Fitting a nanobody to a phage tail terminator

This site on the tail terminator of a Caudoviricetes phage offers a binder only a little hydrophobic surface, set among acidic and basic side chains on a helix, a strand and the neighbouring loops. Charged groups are comfortable in water, so a binder that covers them has to make up for the water it displaces.

The target sequence is: MIDANTLCFPNNVVDFLAIALEGIDPDSRIKKRPIADTDDTQTIAVFPVAWSPNNDSMEMQGRRNEPTLQRYVIMAQSFIADMDEERGIRAHSLLAARVRHTLYRGEAVALNLPTLKVTFEDTAGSVEERVARWGITGQDYMNNQVPSTGKNLFLSTTEIFVETEFV

The starting nanobody is: QVQLVESGGGLVQAGGSLRLSCAASGFSNIVWRMEWYRQAPGKEREGVAYVSINGHGTRYADSVKGRFTISRDNAKNTVYLQMNSLKPEDTAVYYCNVEGDTPDSDNEEYWGQGTQVTVSA

Here is the predicted structure of the unmutated complex.
């Protein structure tokens, strides 16, 4: 139990979001890495992209015993490849909307993401990292075409931030 | 190592029922999607049924809707296919397909060896 592969932020957030997004479209595969050049199947990908301290809440010294907030950025990408441009656009728009709705309006995410936490043990006792707040910054679209085949690639990226505190 | 153990195939008369099972082991973390496929002689392999990790997302081939039901037991990492009102056209080798995390890779796909279902007129 203690050696679970997801004993840290943001890995626990990635797994949580991937589970919430699995099954929103039966034709989609889940990946926990960015979409690669060689992907040609309909895919939803979830992966971490950034970590930073939240400087807006920092004390002058970290030894003042106030929690330091951590900010993680996670991406959820949705991807469709299709030879037919109109069919691809419409299918991808639907997939992107399902992702957006699940993350932005979904009760499962809203109720359960804030409960994520990780406990660390050290010589002084245990320290817990837990979600303090989270949000969706937006969803962007990118389309491309493979010149040699004319295959259309439709990609959207939804950006999620999660801020944590130690207690 | 990943192992998929299929059971429940056999010979049945038209109108009868069978329940296929596929027990998955060897995944290190999450078992994502579980599916059944089938391949009749001289035909391409086709998807029969799909079930999501939470059990609520399902999809069925048009030819089996209303007759087949897919389900999964996540405590046992086992997927089931309840096949009712079987027809001779359902005769095929049925394959379990499971996607999950392994120590070497995330979200990798595995296939069972297949189990024969034969429906006699």
């Amino acid at each position: 139990m203690i050696d679970a592969n997801t004993l840290c932020f943001p890995n626990n957030v990635v797994d949580f979001l991937a589970i919430a997004l699995e099954g929103i479209d039966p034709d989609s595969r889940i990946k926990k890495r960015p979409i690669a050049d060689t992907d040609d199947t309909q895919t939803i990908a979830v992966f971490p992209v950034a970590w930073s301290p939240n400087n807006d809440s920092m004390e002058m010294q970290g030894r003042r015993n106030e929690p330091t907030l951590q900010r993680y950025v996670i991406m959820a990408q949705s991807f469709i490849a299709d030879m037919d441009e109109e069919r691809g656009i419409r299918a991808h728009s639907l997939l992107a909307a399902r992702v957006r709705h699940t993350l932005y309006r979904g009760e499962a995410v809203a109720l359960n993401l804030p409960t994520l936490k990780v406990t660390f043990e050290d010589t002084a006792g245990s320290v817990e990292e837990r979600v303090a707040r989270w949000g969706i910054t937006g969803q962007d679209y990118m389309n491309n075409q493979v010149p040699s085949t004319g295959k259309n690639l439709f990609l959207s990226t939804t950006e999620i931030f999660v801020e944590t505190e130690f207690v | 190592q990943v192992q998929l153990v299929e059971s429940g195939g056999g010979l049945v008369q038209a109108g009868g029922s069978l329940r296929l099972s596929c027990a998955a082991s060897g995944f290190s973390n999450i078992v994502w999607r579980m599916e059944w496929y089938r391949q009749a002689p001289g035909k391409e392999r086709e998807g029969v049924a799909y079930v999501s990790i939470n059990g609520h997302g399902t999809r069925y081939a048009d030819s089996v809707k209303g007759r087949f039901t897919i389900s999964r037991d996540n405590a046992k990492n086992t997927v089931y296919l309840q096949m009712n009102s079987l027809k001779p056209e359902d005769t095929a080798v049925y394959y379990c397909n499971v996607e999950g995390d392994t120590p070497d890779s995330d979200n990798e796909e595995y296939w069972g060896q297949g189990t024969q279902v034969t429906v006699s007129a």

Residues are numbered sequentially along each chain, not by an antibody scheme. All structures and binding effects here are computed predictions, not laboratory measurements. Each step makes one or more replacements in the parent, the best design so far.

Step 1. Swap in Ser52Gly, in CDR2, and the nanobody is predicted to end up a weaker binder. Neither it nor the starting design can be placed reliably on the target, so no contact explains the loss. Ser52 stays.

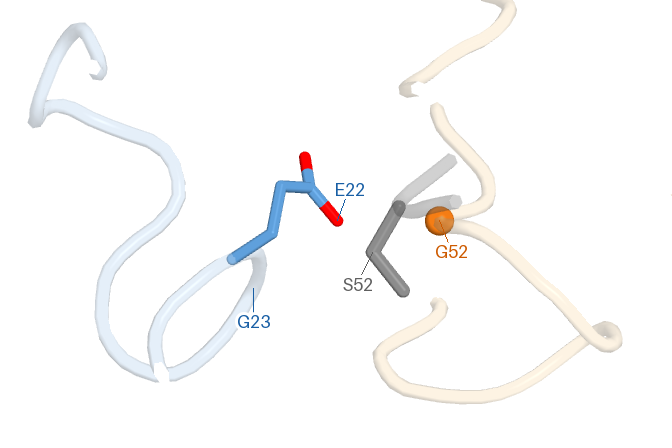
Ser52Gly near target Glu22 and Gly23, with the old side chain in gray, the new residue in orange and the target's residues in blue. The close-ups each come from a single predicted structure, whose polar contacts are dashed; the discussion ignores those that don't recur across predictions.

Step 2. With Tyr50Phe in CDR2 and Glu99Asp in CDR3, the modelled complex is about as tight as the parent's. One replacement removes a hydroxyl and the other shortens an acid, but the binding geometry remains uncertain, and neither is kept.

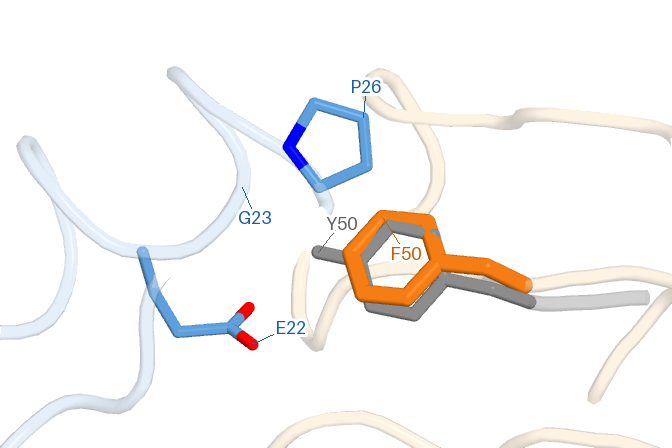
Tyr50Phe near target Glu22, Gly23 and Pro26.

Step 3. The binder with Asn107Tyr in CDR3 is a weaker predicted hit than the parent. A small amide becomes a bulky ring, though without a dependable structure the cause is unclear. Asn107 stays.

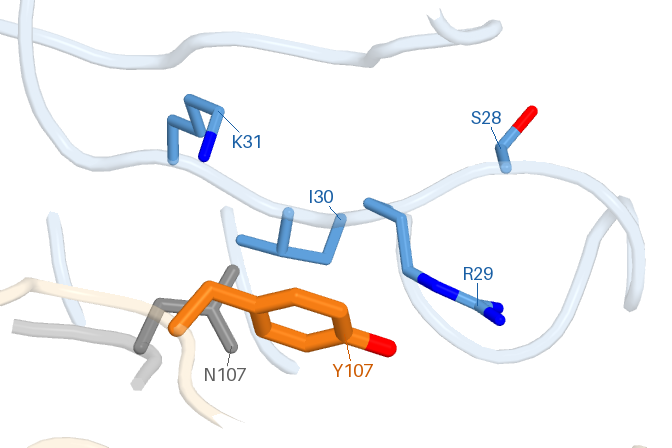
Asn107Tyr near target Ser28, Arg29, Ile30 and Lys31.

Step 4. The Ser105Gly variant, in CDR3, brings a predicted gain in affinity and becomes the parent. The nanobody now settles into a credible position, although Gly105 itself makes no lasting contact with the target. Glycine allows backbone angles that serine disfavors, so it may help the loop present its other residues.

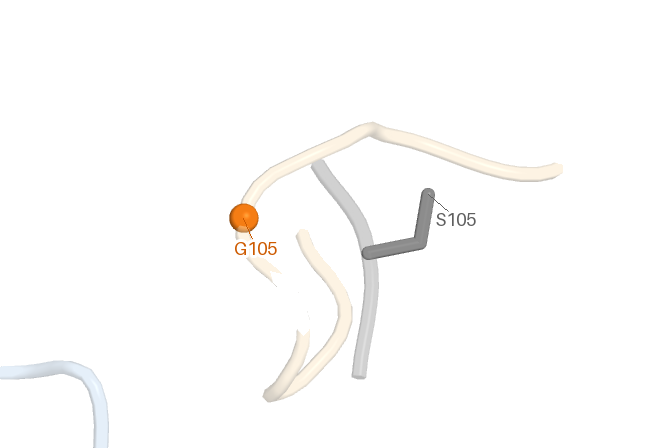
Ser105Gly, with no target residue close enough to be drawn.

Step 5. The computed affinity of the Glu99Asn variant is lower than the parent's. In the parent, Glu99 forms salt bridges with Arg29 and Lys31 on the target's strand. A neutral amide cannot do that, and the variant has no well-defined placement, which suggests that this parent relies on the charge as an anchor. The replacement is dropped.

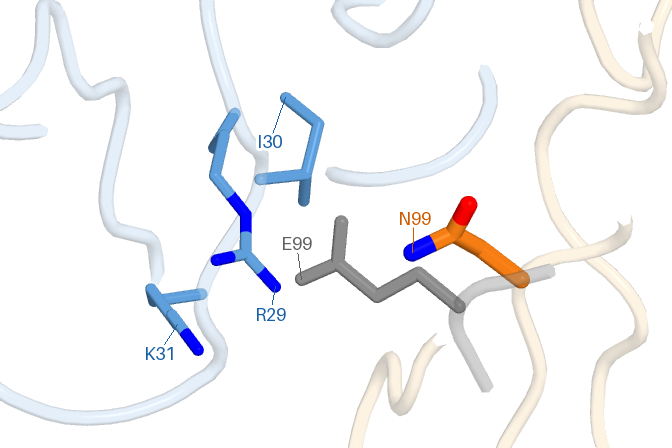
Glu99Asn near target Arg29, Ile30 and Lys31.

Step 6. Put Asn29Tyr into CDR1 and the expected result is a weaker binder. The parent's Asn29 hydrogen-bonds to Asp15 on the target's helix, whereas with tyrosine the whole arrangement becomes uncertain. The rigid ring may fit poorly here, and the parent stands.

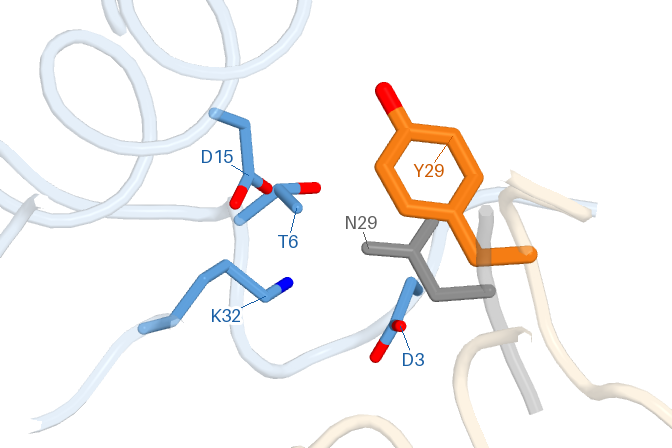
Asn29Tyr near target Asp3, Thr6, Asp15 and Lys32.

Step 7. The complex bearing Asn29Arg is predicted to be about as tight as the parent's. The new arginine rests against target Leu7 and gives up the hydrogen bond to target Asp15. Elsewhere, binder Glu109 gains a salt bridge with target Arg29, while binder Asn107 loses its hydrogen bond to target Lys31. These trades appear to cancel, and the replacement is not kept.

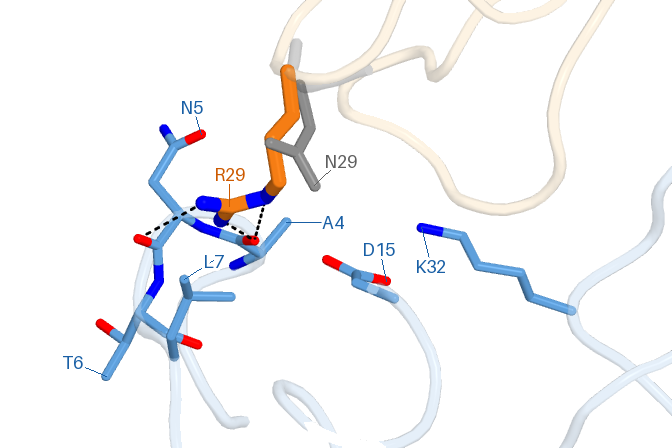
Asn29Arg near target residues including Leu7, Asp15 and Lys32.

Step 8. The binder with Asn29Pro and Asn107Tyr is a far weaker predicted hit. In the parent, Asn29 hydrogen-bonds to target Asp15, and Asn107 to target Lys31 and the backbone of target Ile30. With both amides gone, the variant cannot be positioned with confidence and is discarded. Proline may also distort CDR1, but the two effects cannot be separated.

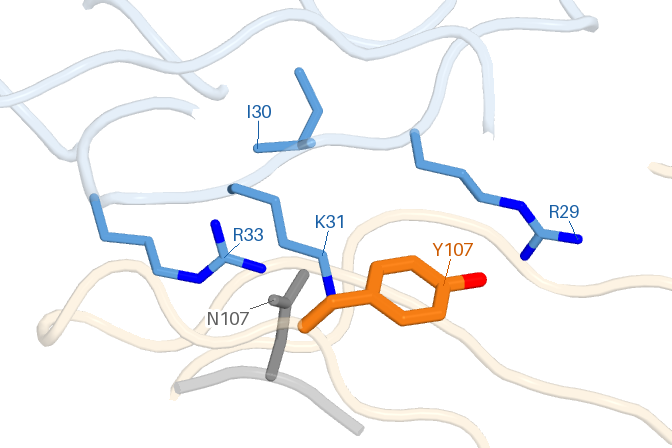
Asn107Tyr, with the variant laid onto the earlier design's pose, near target Arg29, Ile30, Lys31 and Arg33.

Step 9. Tyr50Gln together with Gly100Ala gives a large predicted gain in affinity, and both enter the parent. Gln50 still lies against target Pro26 but lacks the tyrosine's hydrogen bond to target Glu22. Ala100 in CDR3, like the glycine before it, has no consistent target contact.

The surrounding interface shifts. Target Glu22 gains a backbone hydrogen bond from binder Arg33 and a contact with binder Ser52, and binder Gly105 now bonds backbone to backbone with target Lys32. The binder's Asn29, Ile30 and Arg33 lose contacts with target Asp15, Ile19 and Arg29, respectively. A slimmer residue at 50 may let the nanobody reseat, and alanine may stiffen CDR3, but neither can be credited alone.

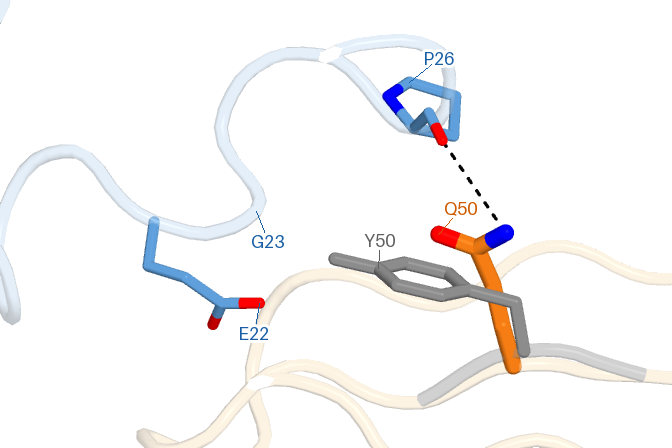
Tyr50Gln near target Glu22, Gly23 and Pro26.

Step 10. For Asp101Glu in CDR3, modelled affinity is lower than the parent's. Both acids form a salt bridge with target Lys32, and glutamate also leans against it, but binder Asn107 loses its packing against target Lys31. The extra methylene may nudge the loop out of place. Asp101 stays.

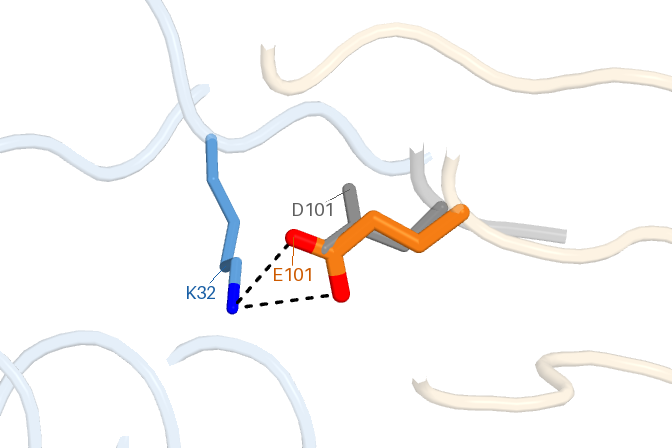
Asp101Glu beside target Lys32.

Step 11. Swap in Asn29Gly and Gln50Tyr and the nanobody ends up a far weaker predicted binder. Its position 29 has no stable target contact before or after. Tyr50 touches target Pro26 and recovers its hydrogen bond to target Glu22, and binder Arg33 again meets target Arg29. However, binder Gly105 loses its backbone bond to target Lys32, and binder Asp106 its packing against target Lys31. Tyrosine may favor a seating that costs CDR3 its grip, though glycine could also loosen CDR1. Neither is kept.

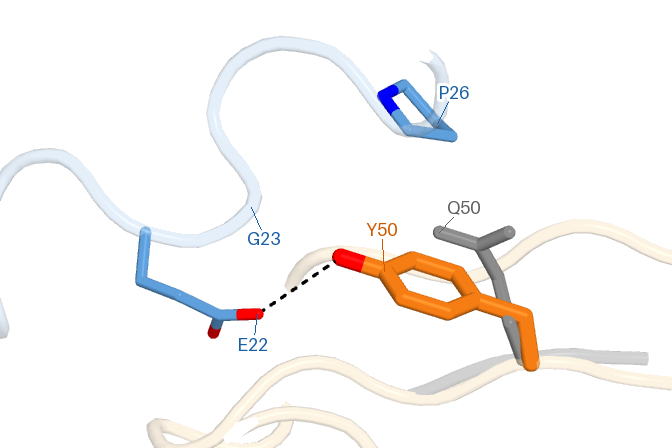
Gln50Tyr near target Glu22, Gly23 and Pro26.

Step 12. With Ile53Val in CDR2 and Asp101Glu, the complex is predicted to be far looser. Valine retains isoleucine's contacts with target Ile19 and Glu22, including the backbone hydrogen bond to the latter. Glu101 again keeps the salt bridge and adds packing at target Lys32, while binder Asn107 eases off target Lys31. The loss exceeds that of Asp101Glu alone, hinting that valine adds a cost, and both are dropped.

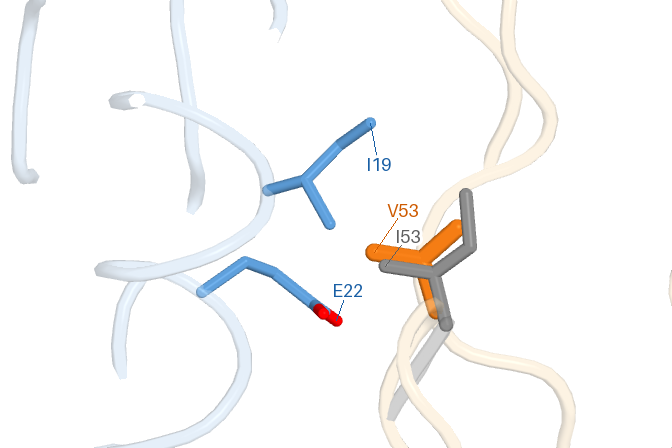
Ile53Val, in the double variant, beside target Ile19 and Glu22.

Step 13. The binder with Ile53Val alone is a weaker predicted hit. Its partners are still target Ile19 and Glu22, while binder Asp101 gains packing against target Lys32 and binder Asp106 loses it against target Lys31. Isoleucine's extra carbon plausibly fills the space by the helix better, although the contacts do not show this directly. Ile53 stays.

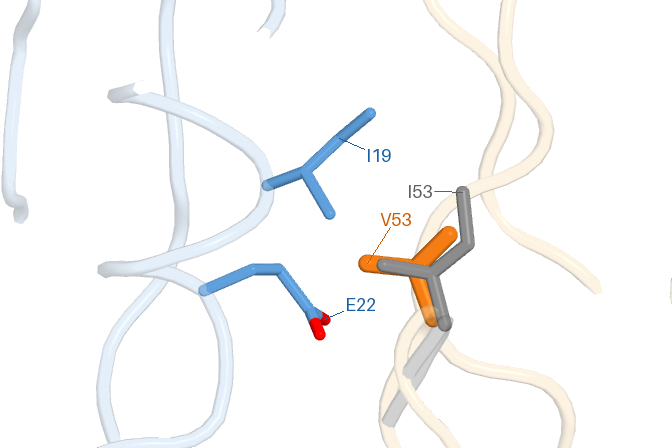
Ile53Val beside target Ile19 and Glu22.

Step 14. Glu109Val, in CDR3, leaves predicted affinity about level. The glutamate's salt bridge with target Arg29 gives way to a glancing contact. That ion pair may be worth little more than the water it displaces. The parent is unchanged.

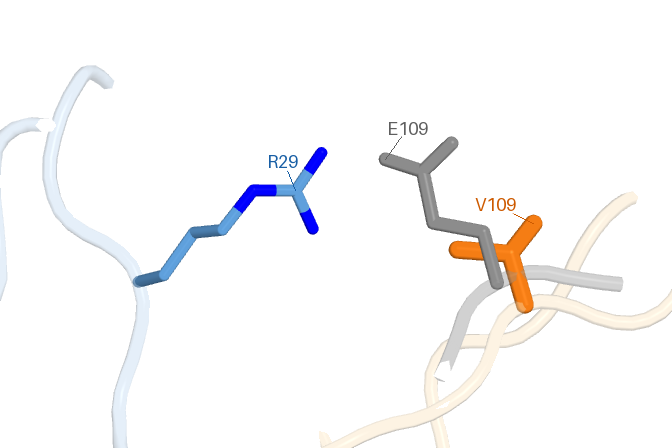
Glu109Val beside target Arg29.

Step 15. The variant with Gln50Leu and Gly105Glu has a much lower computed affinity. Leu50 only grazes target Pro26, where glutamine sat snugly. Glu105 brushes target Arg33 and lacks glycine's backbone bond to target Lys32, and binder Asp106 and Asn107 both lose packing against target Lys31. This fits the idea that the loop needs glycine's flexibility, but leucine may share the blame. Both are discarded.

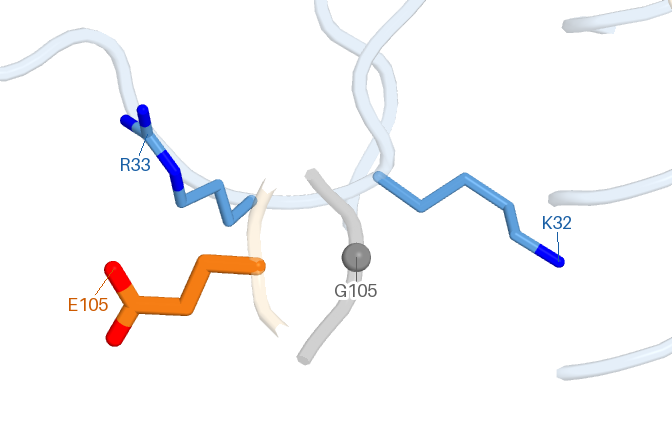
Gly105Glu near target Lys32 and Arg33.

Step 16. Introduce Ile30Phe in CDR1 and Asp106Tyr in CDR3, and predicted binding becomes far weaker. The parent's Ile30 sits against target Asp15, while its Asp106 lies along target Lys31 and forms salt bridges with target Lys31 and Arg33. The variant finds no convincing placement. Added bulk, lost charge or both could be responsible, and neither replacement is kept.

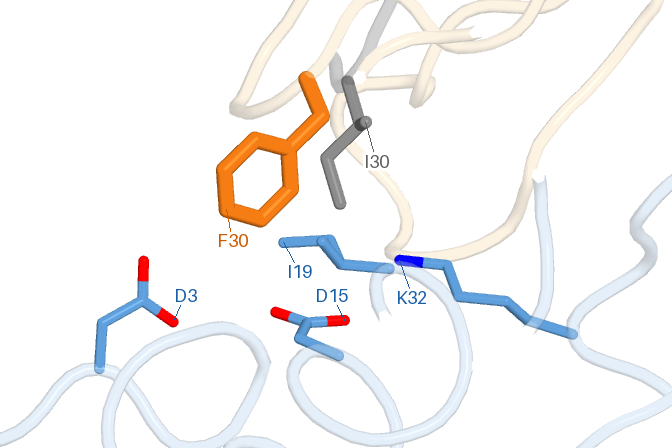
Ile30Phe near target Asp3, Asp15, Ile19 and Lys32.

Step 17. The complex bearing Glu99Asn is predicted to be tighter than the current parent's, and the replacement is kept. Asn99 hardly reaches target Arg29, but binder Glu35 takes over the salt bridge to it, and binder Arg33 gains one with target Glu22. These apparently outweigh the packing that binder Asp106 and Asn107 lose against target Lys31, and the approach of Asp106 to the like-charged target Asp39.

The same replacement was unfavorable in step 5, when Glu99 bridged both Arg29 and Lys31 of the target. In this later parent it bridges only Arg29, which may make it easier for another acid to stand in.

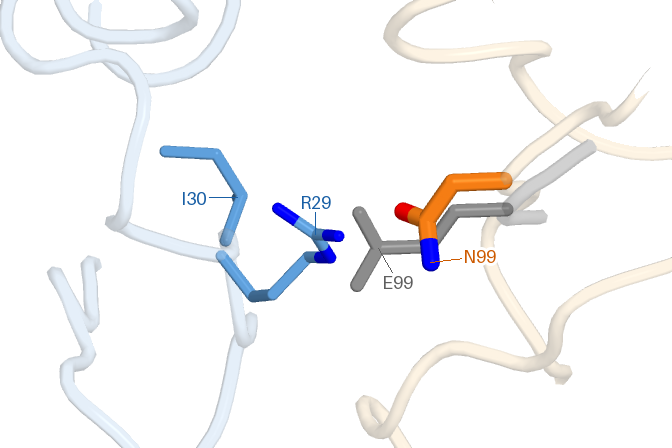
Glu99Asn near target Arg29 and Ile30.

The best design overall carries Tyr50Gln, Glu99Asn, Gly100Ala and Ser105Gly. It is predicted to bind far better than the start, with a confidently modelled interface.

Its sequence is: QVQLVESGGGLVQAGGSLRLSCAASGFSNIVWRMEWYRQAPGKEREGVAQVSINGHGTRYADSVKGRFTISRDNAKNTVYLQMNSLKPEDTAVYYCNVNADTPDGDNEEYWGQGTQVTVSA

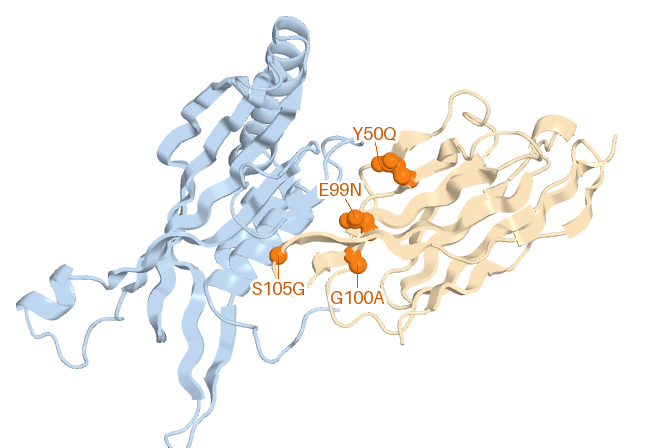
The whole final complex, with the target in pale blue, the binder in pale orange and the side chains that differ from the start as orange spheres.

Against this target, the predictions favor a hydrophobic patch flanked by well-placed charges. Binder Trp32, never varied here, and Ile53 cover the helix around target Ile19, with isoleucine preferred to valine at 53. Binder Ile30 meets target Ile2 and Asp15. The binder's Arg33 and Arg59, also unvaried, pair with target Glu22 and Asp27. Acids face the target's basic stretch: Glu35 meets target Arg29, Asp106 meets target Lys31 and Arg33, and position 101 meets target Lys32, where aspartate does better than glutamate. The acid at 109 appears dispensable, and neutral Asn99 is favored only in the later setting, where Glu35 takes over.

The predictions also favor a CDR3 that can hydrogen-bond to the target's backbone through Gly105 and Asn107, and they favor Gln50 against target Pro26 in combination with Ala100. They argue against glycine at binder position 52, tyrosine at 29 or 107, and the pair of aromatic rings at 30 and 106. Each preference belongs to the parent in which it was seen, so a rejected replacement can deserve another look once the interface has shifted.